The target was an MmcQ/YjbR family DNA-binding protein from Actinocatenispora.

Target sequence: MAGATFEQVRGIALGLPGAEEVSTWGTETVFQVGGKMFAVAAPDEPHATVKSTPDEQASLVARDPDTYAVAPTTGRFGWVRVELARVDPAALRALLVAAWRAAAPRRLTTGYDTEPT

Starting antibody Fv, with its heavy chain (HC) and light chain (LC) each numbered sequentially: VH: QVQLVQSGAEVKKPGASVKVSCKASGYTFTSSVMHWVRQAPGQGLEWMGRINPRNGITKYAPRLQDRVTMTRDTSTSTVYMELSSLRSEDTAVYYCARNERLIRAMAYWGQGTTVTVSS VL: DVVMTQSPLSLPVTLGQPASISCKSSQSVLFAGFVNRLNWFQQRPGQSPRRLIYEASLRSSGVPDRFSGSGSGTDFTLKISRVEAEDVGVYYCMQDFQYPYTFGQGTRLEIK

Predicted complex (target, then binder):
Amino acid sequence: MAGATFEQVRGIALGLPGAEEVSTWGTETVFQVGGKMFAVAAPDEPHATVKSTPDEQASLVARDPDTYAVAPTTGRFGWVRVELARVDPAALRALLVAAWRAAAPRRLTTGYDTEPT
Amino acid sequence: QVQLVQSGAEVKKPGASVKVSCKASGYTFTSSVMHWVRQAPGQGLEWMGRINPRNGITKYAPRLQDRVTMTRDTSTSTVYMELSSLRSEDTAVYYCARNERLIRAMAYWGQGTTVTVSS
Amino acid sequence: DVVMTQSPLSLPVTLGQPASISCKSSQSVLFAGFVNRLNWFQQRPGQSPRRLIYEASLRSSGVPDRFSGSGSGTDFTLKISRVEAEDVGVYYCMQDFQYPYTFGQGTRLEIK
């Protein structure tokens, strides 16, 4: 069965180059890179909110409306709410990497994408 | 359809404890946070705390944190609120309220449970 | 604690006329620079509260469009464009920006 935890969100997010967590925003943790947010989560929340695009958000919600929803205020910018109890961990990782890539400075994304083989 | 059905009215003496139940139906119980809110007679609303029913993690209002315990039973889709060391000022209607699925705010409310604390 | 202050506390209104309720927070409830953690509830006589507005301006499903929320940061407004008899009750704002969550003291709306 699918499912993820806050600790998996945190581990994936903080494993990305230059990613930081900020806990000065009320009740939730913000994950950011270069001062730009890419995800929001908390251990006492059943959902994470992840930066995406309007097209990918629409695709996710259409394919799996039980797991994904348009984020209320930020949804017009493509942010998606993700039910952690239902999300496939591999899909969660892909969403977080994509979110980080959209927020990160080019030097970090170029290095990440050109890993030596 | 979403329903939150609470246990019946309670009359208690000062110093006792009360445990109110809130049975949920019509949605995936573990997908939404449950809150407890109370309302003293003729007064406004006071948030008491919340529980994430998937992992049991709670947050309590600091005024109450030494006396309140919130628990859940996922097999019966029920949340419990226990308030100990009762005082007359704890006389109130106690509501459970849940967040809407995937949205962060108390959308659905139980019918309320009257707890009366008197000598 | 974030203190939520409503005004007026009592609001007599003529049927069909607009009503406006103010809610001010003692500190900003704007999460991450753009999400207002501010909600509005209605409590009709003898009933449980009902959510009207979340994130300051988003209307809950089934709430008539005569209800609207606006504002940001510390200053918020609930408006009813044309008051109907069924709108009688007490209205509360609430912040869910930081623990403990706190409500305003309530505004009693009555038809005069």

Every structure and outcome below was predicted by computation, and none was measured in a laboratory.

## HC Leu102Gln

The first mutant changed HC leucine 102 to glutamine, and the prediction was much weaker binding. In the starting design, which served as the template, this CDR-H3 leucine lay against target Ala69 and Glu83 while its backbone hydrogen-bonded to target Arg81. The mutant could not be placed reliably on the target. Glutamine retains the same backbone groups, so the likely problem was a polar amide where nonpolar packing was needed.

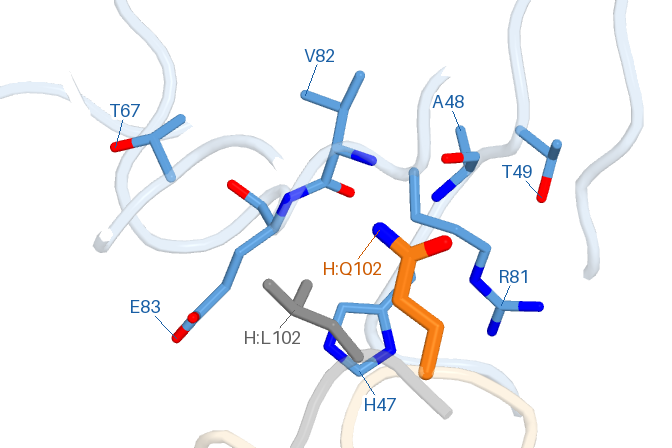
HC leucine 102 (gray) to glutamine (orange), overlaid on the template's pose, with target residues including His47, Arg81 and Glu83 in blue. Dashes in these pictures mark polar contacts in a single prediction; only those that persist from model to model count as bonds in the text.

## HC Ser31Asn

Once HC serine 31 was changed to asparagine, the predicted interaction weakened sharply. The CDR-H1 serine had only grazed target Pro46 and Glu83, yet no dependable complex emerged for the mutant. Such light contacts did not explain so large a loss.

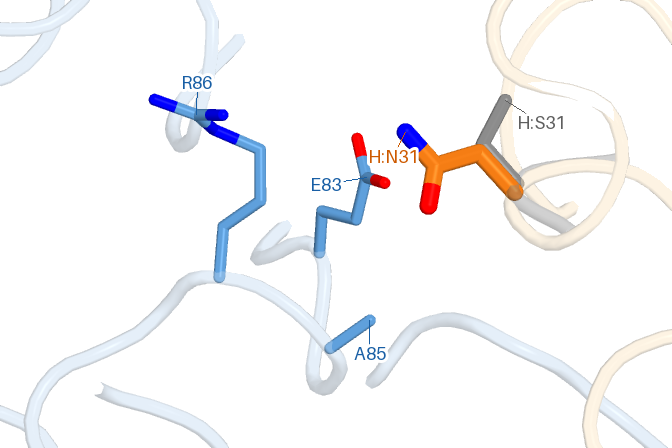
HC serine 31 to asparagine, overlaid on the template's pose near target Glu83, Ala85 and Arg86.

## LC Phe31Pro

With LC phenylalanine 31 changed to proline, the modelled association was strongly disfavored relative to the template. The CDR-L1 ring had covered target Trp25, Glu28, Val30 and Val40, whereas proline reached only Trp25. A new contact between LC Phe34 and target Trp79 did not compensate. Proline was probably too small for this largely hydrophobic patch and may also have constrained the loop.

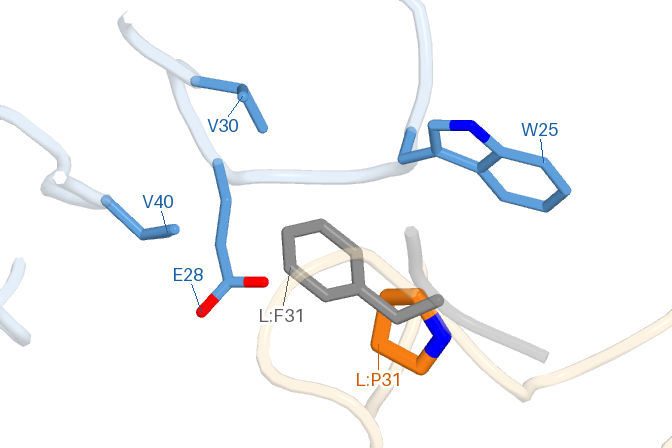
LC phenylalanine 31 to proline, with target Trp25, Glu28, Val30 and Val40.

## LC Phe34Leu

For LC phenylalanine 34 to leucine, the prediction was enhanced binding. Leucine preserved this CDR-L1 position's packing against target Met37 and Thr74, and HC Arg104 gained packing against target Glu28. A smaller hydrophobic side chain may have fitted more comfortably, although the unchanged local partners left the cause uncertain. This mutant became the template.

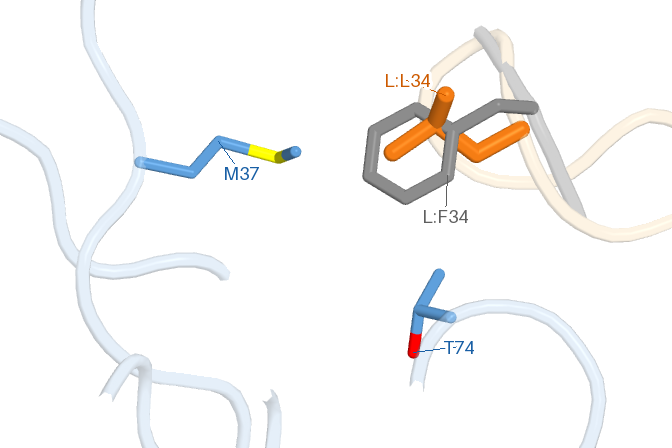
LC phenylalanine 34 to leucine, with target Met37 and Thr74.

## LC Tyr99Asn

After the change of LC tyrosine 99 to asparagine, the computed interaction persisted at about the same strength. The CDR-L3 tyrosine had rested on target Thr27 and hydrogen-bonded to target Asp44, while asparagine made no lasting contact. HC Lys59 also lost its packing on Asp44, but HC Arg50 gained a salt bridge to that aspartate, perhaps offsetting the losses. The template kept tyrosine.

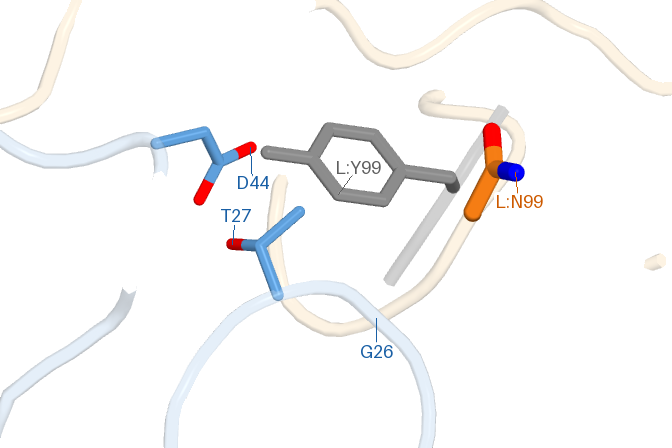
LC tyrosine 99 to asparagine, with target Gly26, Thr27 and Asp44.

## HC Arg101Gln

For the mutant carrying HC arginine 101 to glutamine, predicted association fell far below the template's. This CDR-H3 arginine had hydrogen-bonded to the backbone of target Pro65 and Asp66 and formed a salt bridge with target Glu83. The mutant had no well-defined binding mode, suggesting that a shorter, neutral side chain could not replace arginine's reach and charge.

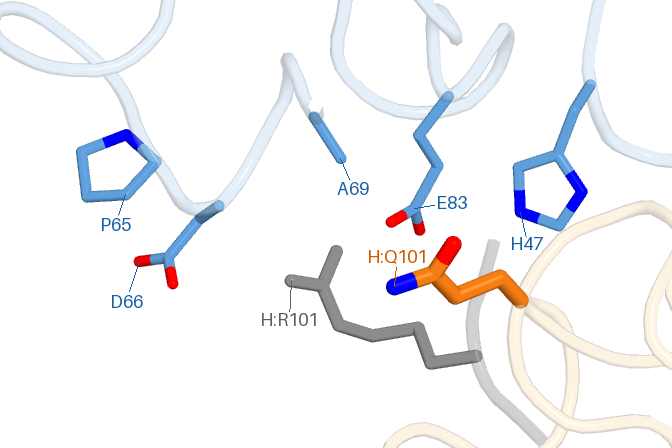
HC arginine 101 to glutamine, overlaid on the template's pose near target Pro65, Asp66 and Glu83.

## HC Ile103Tyr

Changing HC isoleucine 103 to tyrosine was predicted to reduce binding greatly. The isoleucine, also in CDR-H3, had only brushed target Pro72 and Arg81, and the mutant's placement was uncertain. The larger ring may have crowded the interface or reshaped the loop, but the contacts could not establish either.

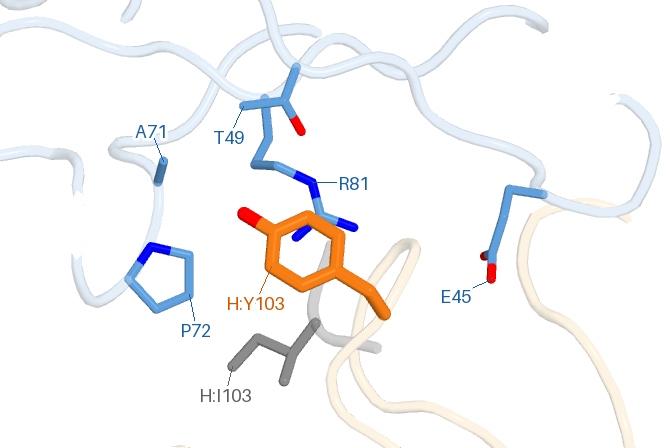
HC isoleucine 103 to tyrosine, overlaid on the template's pose near target Glu45, Pro72 and Arg81.

## HC Arg50Asn

Once HC arginine 50 to asparagine was introduced, the modelled interaction became far weaker. From CDR-H2, arginine had donated a hydrogen bond to the backbone of target Asp44 and paired with target Glu45. No trustworthy arrangement was found with asparagine, which probably lacked both the length and the charge to engage this acidic loop.

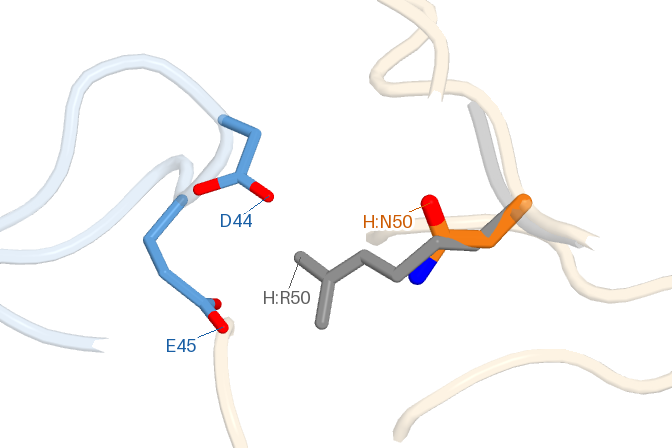
HC arginine 50 to asparagine, overlaid on the template's pose beside target Asp44 and Glu45.

## HC Arg54Met

With HC arginine 54 changed to methionine, computed association was heavily disfavored. Methionine retained this CDR-H2 position's contact with target Ala85 but could not donate arginine's hydrogen bond to the backbone of target Ala4. Packing also disappeared between HC Leu102 and target Arg81 and between HC Arg104 and target Glu28, while HC Ile103 settled against target Pro72. The hydrogen bond may therefore have helped to seat the wider interface.

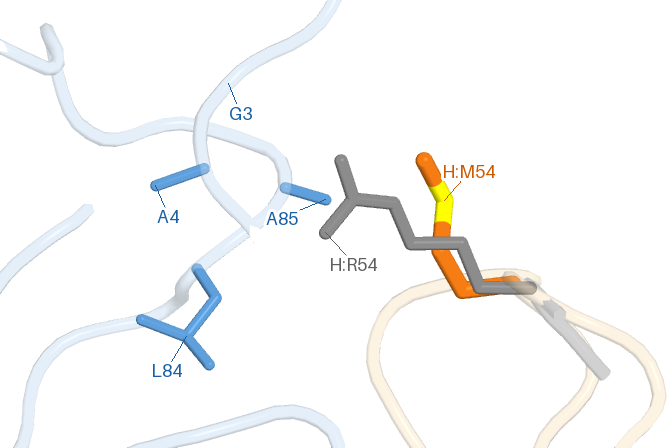
HC arginine 54 to methionine, with target Gly3, Ala4, Leu84 and Ala85.

## HC Leu102Phe

For HC leucine 102 to phenylalanine, the prediction was stronger binding. In the template, leucine contacted target His47, Ala69, Arg81 and Glu83. Phenylalanine kept these partners and the backbone hydrogen bond to Arg81, and extended to target Thr67 and Tyr68. HC Arg101 gained a salt bridge with target Asp66, although HC Arg104 lost its packing on target Glu28. Taken with the glutamine mutant, this suggested a site that rewarded broad nonpolar surface. The replacement joined LC Leu34 in the new template.

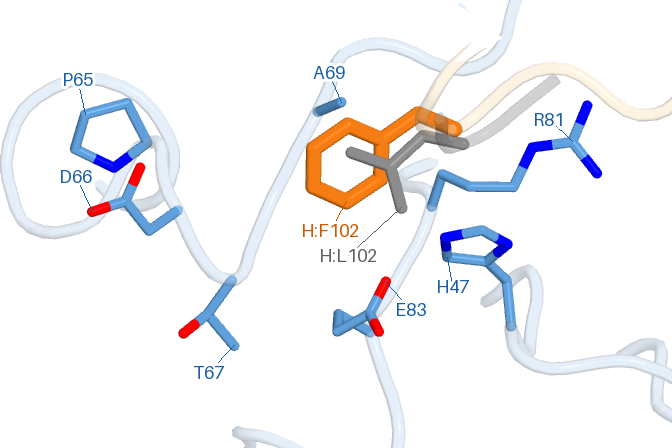
HC leucine 102 to phenylalanine, with target His47, Thr67, Ala69, Arg81 and Glu83.

## LC Leu30Met

When LC leucine 30 was changed to methionine, the predicted interaction was essentially unaltered. Both side chains merely skimmed target Trp25 from CDR-L1, consistent with a peripheral position. LC Leu34 lost its contact with target Met37 at no evident cost. The replacement was not carried forward.

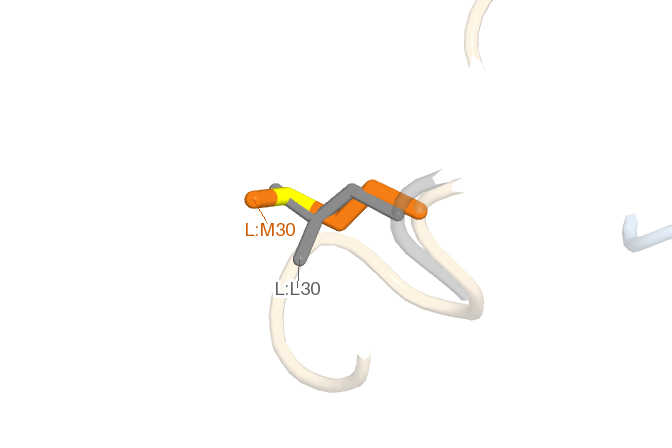
LC leucine 30 to methionine, with no target residue near enough to be drawn.

## HC Arg101Ser

For the binder carrying HC arginine 101 to serine, modelled association was much less favorable than the template's. Arginine now held target Asp66 through both a salt bridge and a hydrogen bond to its backbone. Serine, like glutamine, left the complex poorly defined, reinforcing the inference that polarity without length and positive charge was insufficient here.

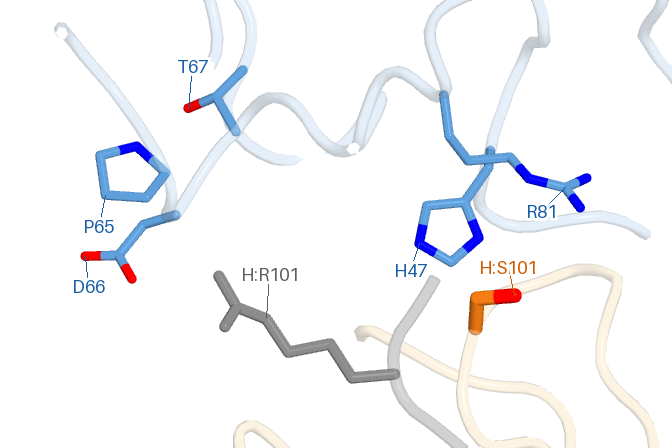
HC arginine 101 to serine, overlaid on the template's pose near target Pro65, Asp66 and Thr67.

## HC Ile57Asp

Changing HC isoleucine 57 to aspartate gave a large predicted drop in binding. The CDR-H2 isoleucine had leaned on target Pro43 and Asp44, whereas aspartate scarcely reached Pro43. HC Asn55 lost its hydrogen bond to that proline's backbone, and HC Asn52 and Arg104 lost packing on target Asp44 and Glu45, respectively. Repulsion between the new carboxylate and the acidic loop plausibly spread the damage.

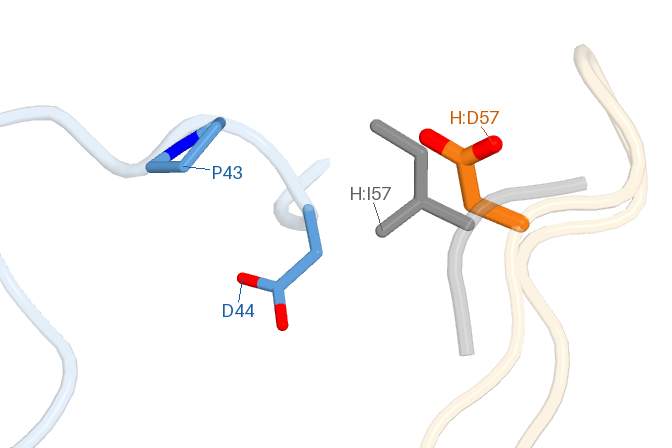
HC isoleucine 57 to aspartate, with target Pro43 and Asp44.

## LC Phe97Leu

Once LC phenylalanine 97 to leucine was introduced, the computed interaction stayed about level. Either CDR-L3 side chain lay against target Trp25, so an aromatic ring seemed unnecessary. Leucine's backbone added a hydrogen bond to target Thr27, and HC Arg104 regained packing on target Glu28, without a clear net benefit. The template kept phenylalanine.

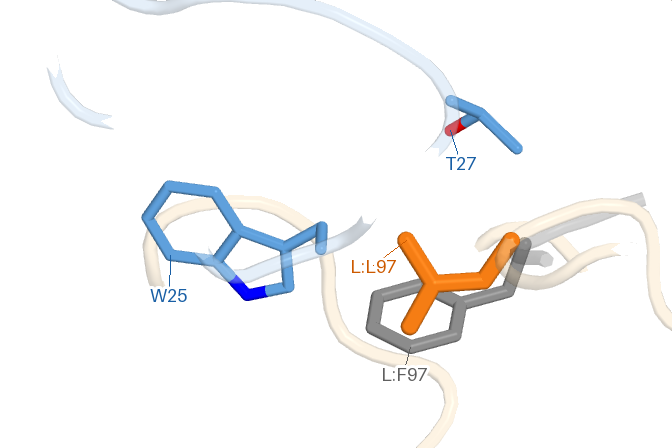
LC phenylalanine 97 to leucine, with target Trp25 and Thr27.

## The resulting design

The best design combined LC phenylalanine 34 to leucine with HC leucine 102 to phenylalanine. Its interface was modelled with confidence, and its predicted binding far exceeded that of the starting design.

Final sequence: VH: QVQLVQSGAEVKKPGASVKVSCKASGYTFTSSVMHWVRQAPGQGLEWMGRINPRNGITKYAPRLQDRVTMTRDTSTSTVYMELSSLRSEDTAVYYCARNERFIRAMAYWGQGTTVTVSS VL: DVVMTQSPLSLPVTLGQPASISCKSSQSVLFAGLVNRLNWFQQRPGQSPRRLIYEASLRSSGVPDRFSGSGSGTDFTLKISRVEAEDVGVYYCMQDFQYPYTFGQGTRLEIK

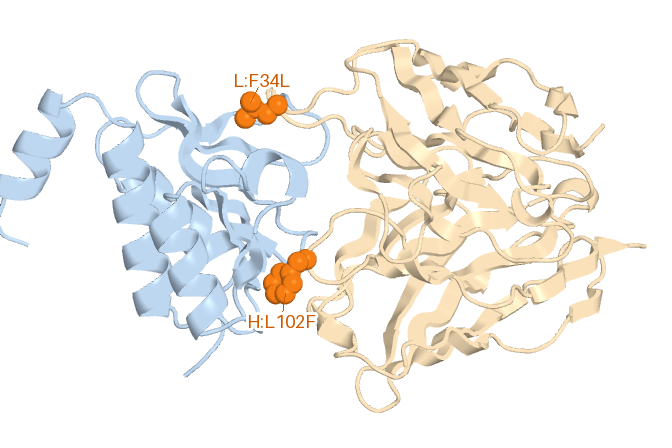
The whole final complex, with the target pale blue, the binder pale orange, and the replaced side chains LC Leu34 and HC Phe102 as orange spheres.

The predictions favored arginines at HC 50 and 101, facing target Glu45 and Asp66, and at HC 54, bonding to the backbone of target Ala4. HC Arg104 and LC Arg37 also paired with acidic target residues, though neither was varied. Hydrophobic size was best matched to each site: phenylalanine at HC 102 over the surface around target His47 and Ala69, phenylalanine at LC 31 against target Trp25, Val30 and Val40, and the smaller leucine at LC 34. LC 30, 97 and 99 tolerated the replacements tried.

The predictions disfavored neutralizing the tested arginines, placing an acid at HC 57 beside target Asp44, making HC 102 polar, or putting proline at LC 31. They also favored keeping HC Ser31 and Ile103, where larger side chains fared badly even though the originals hardly met the target.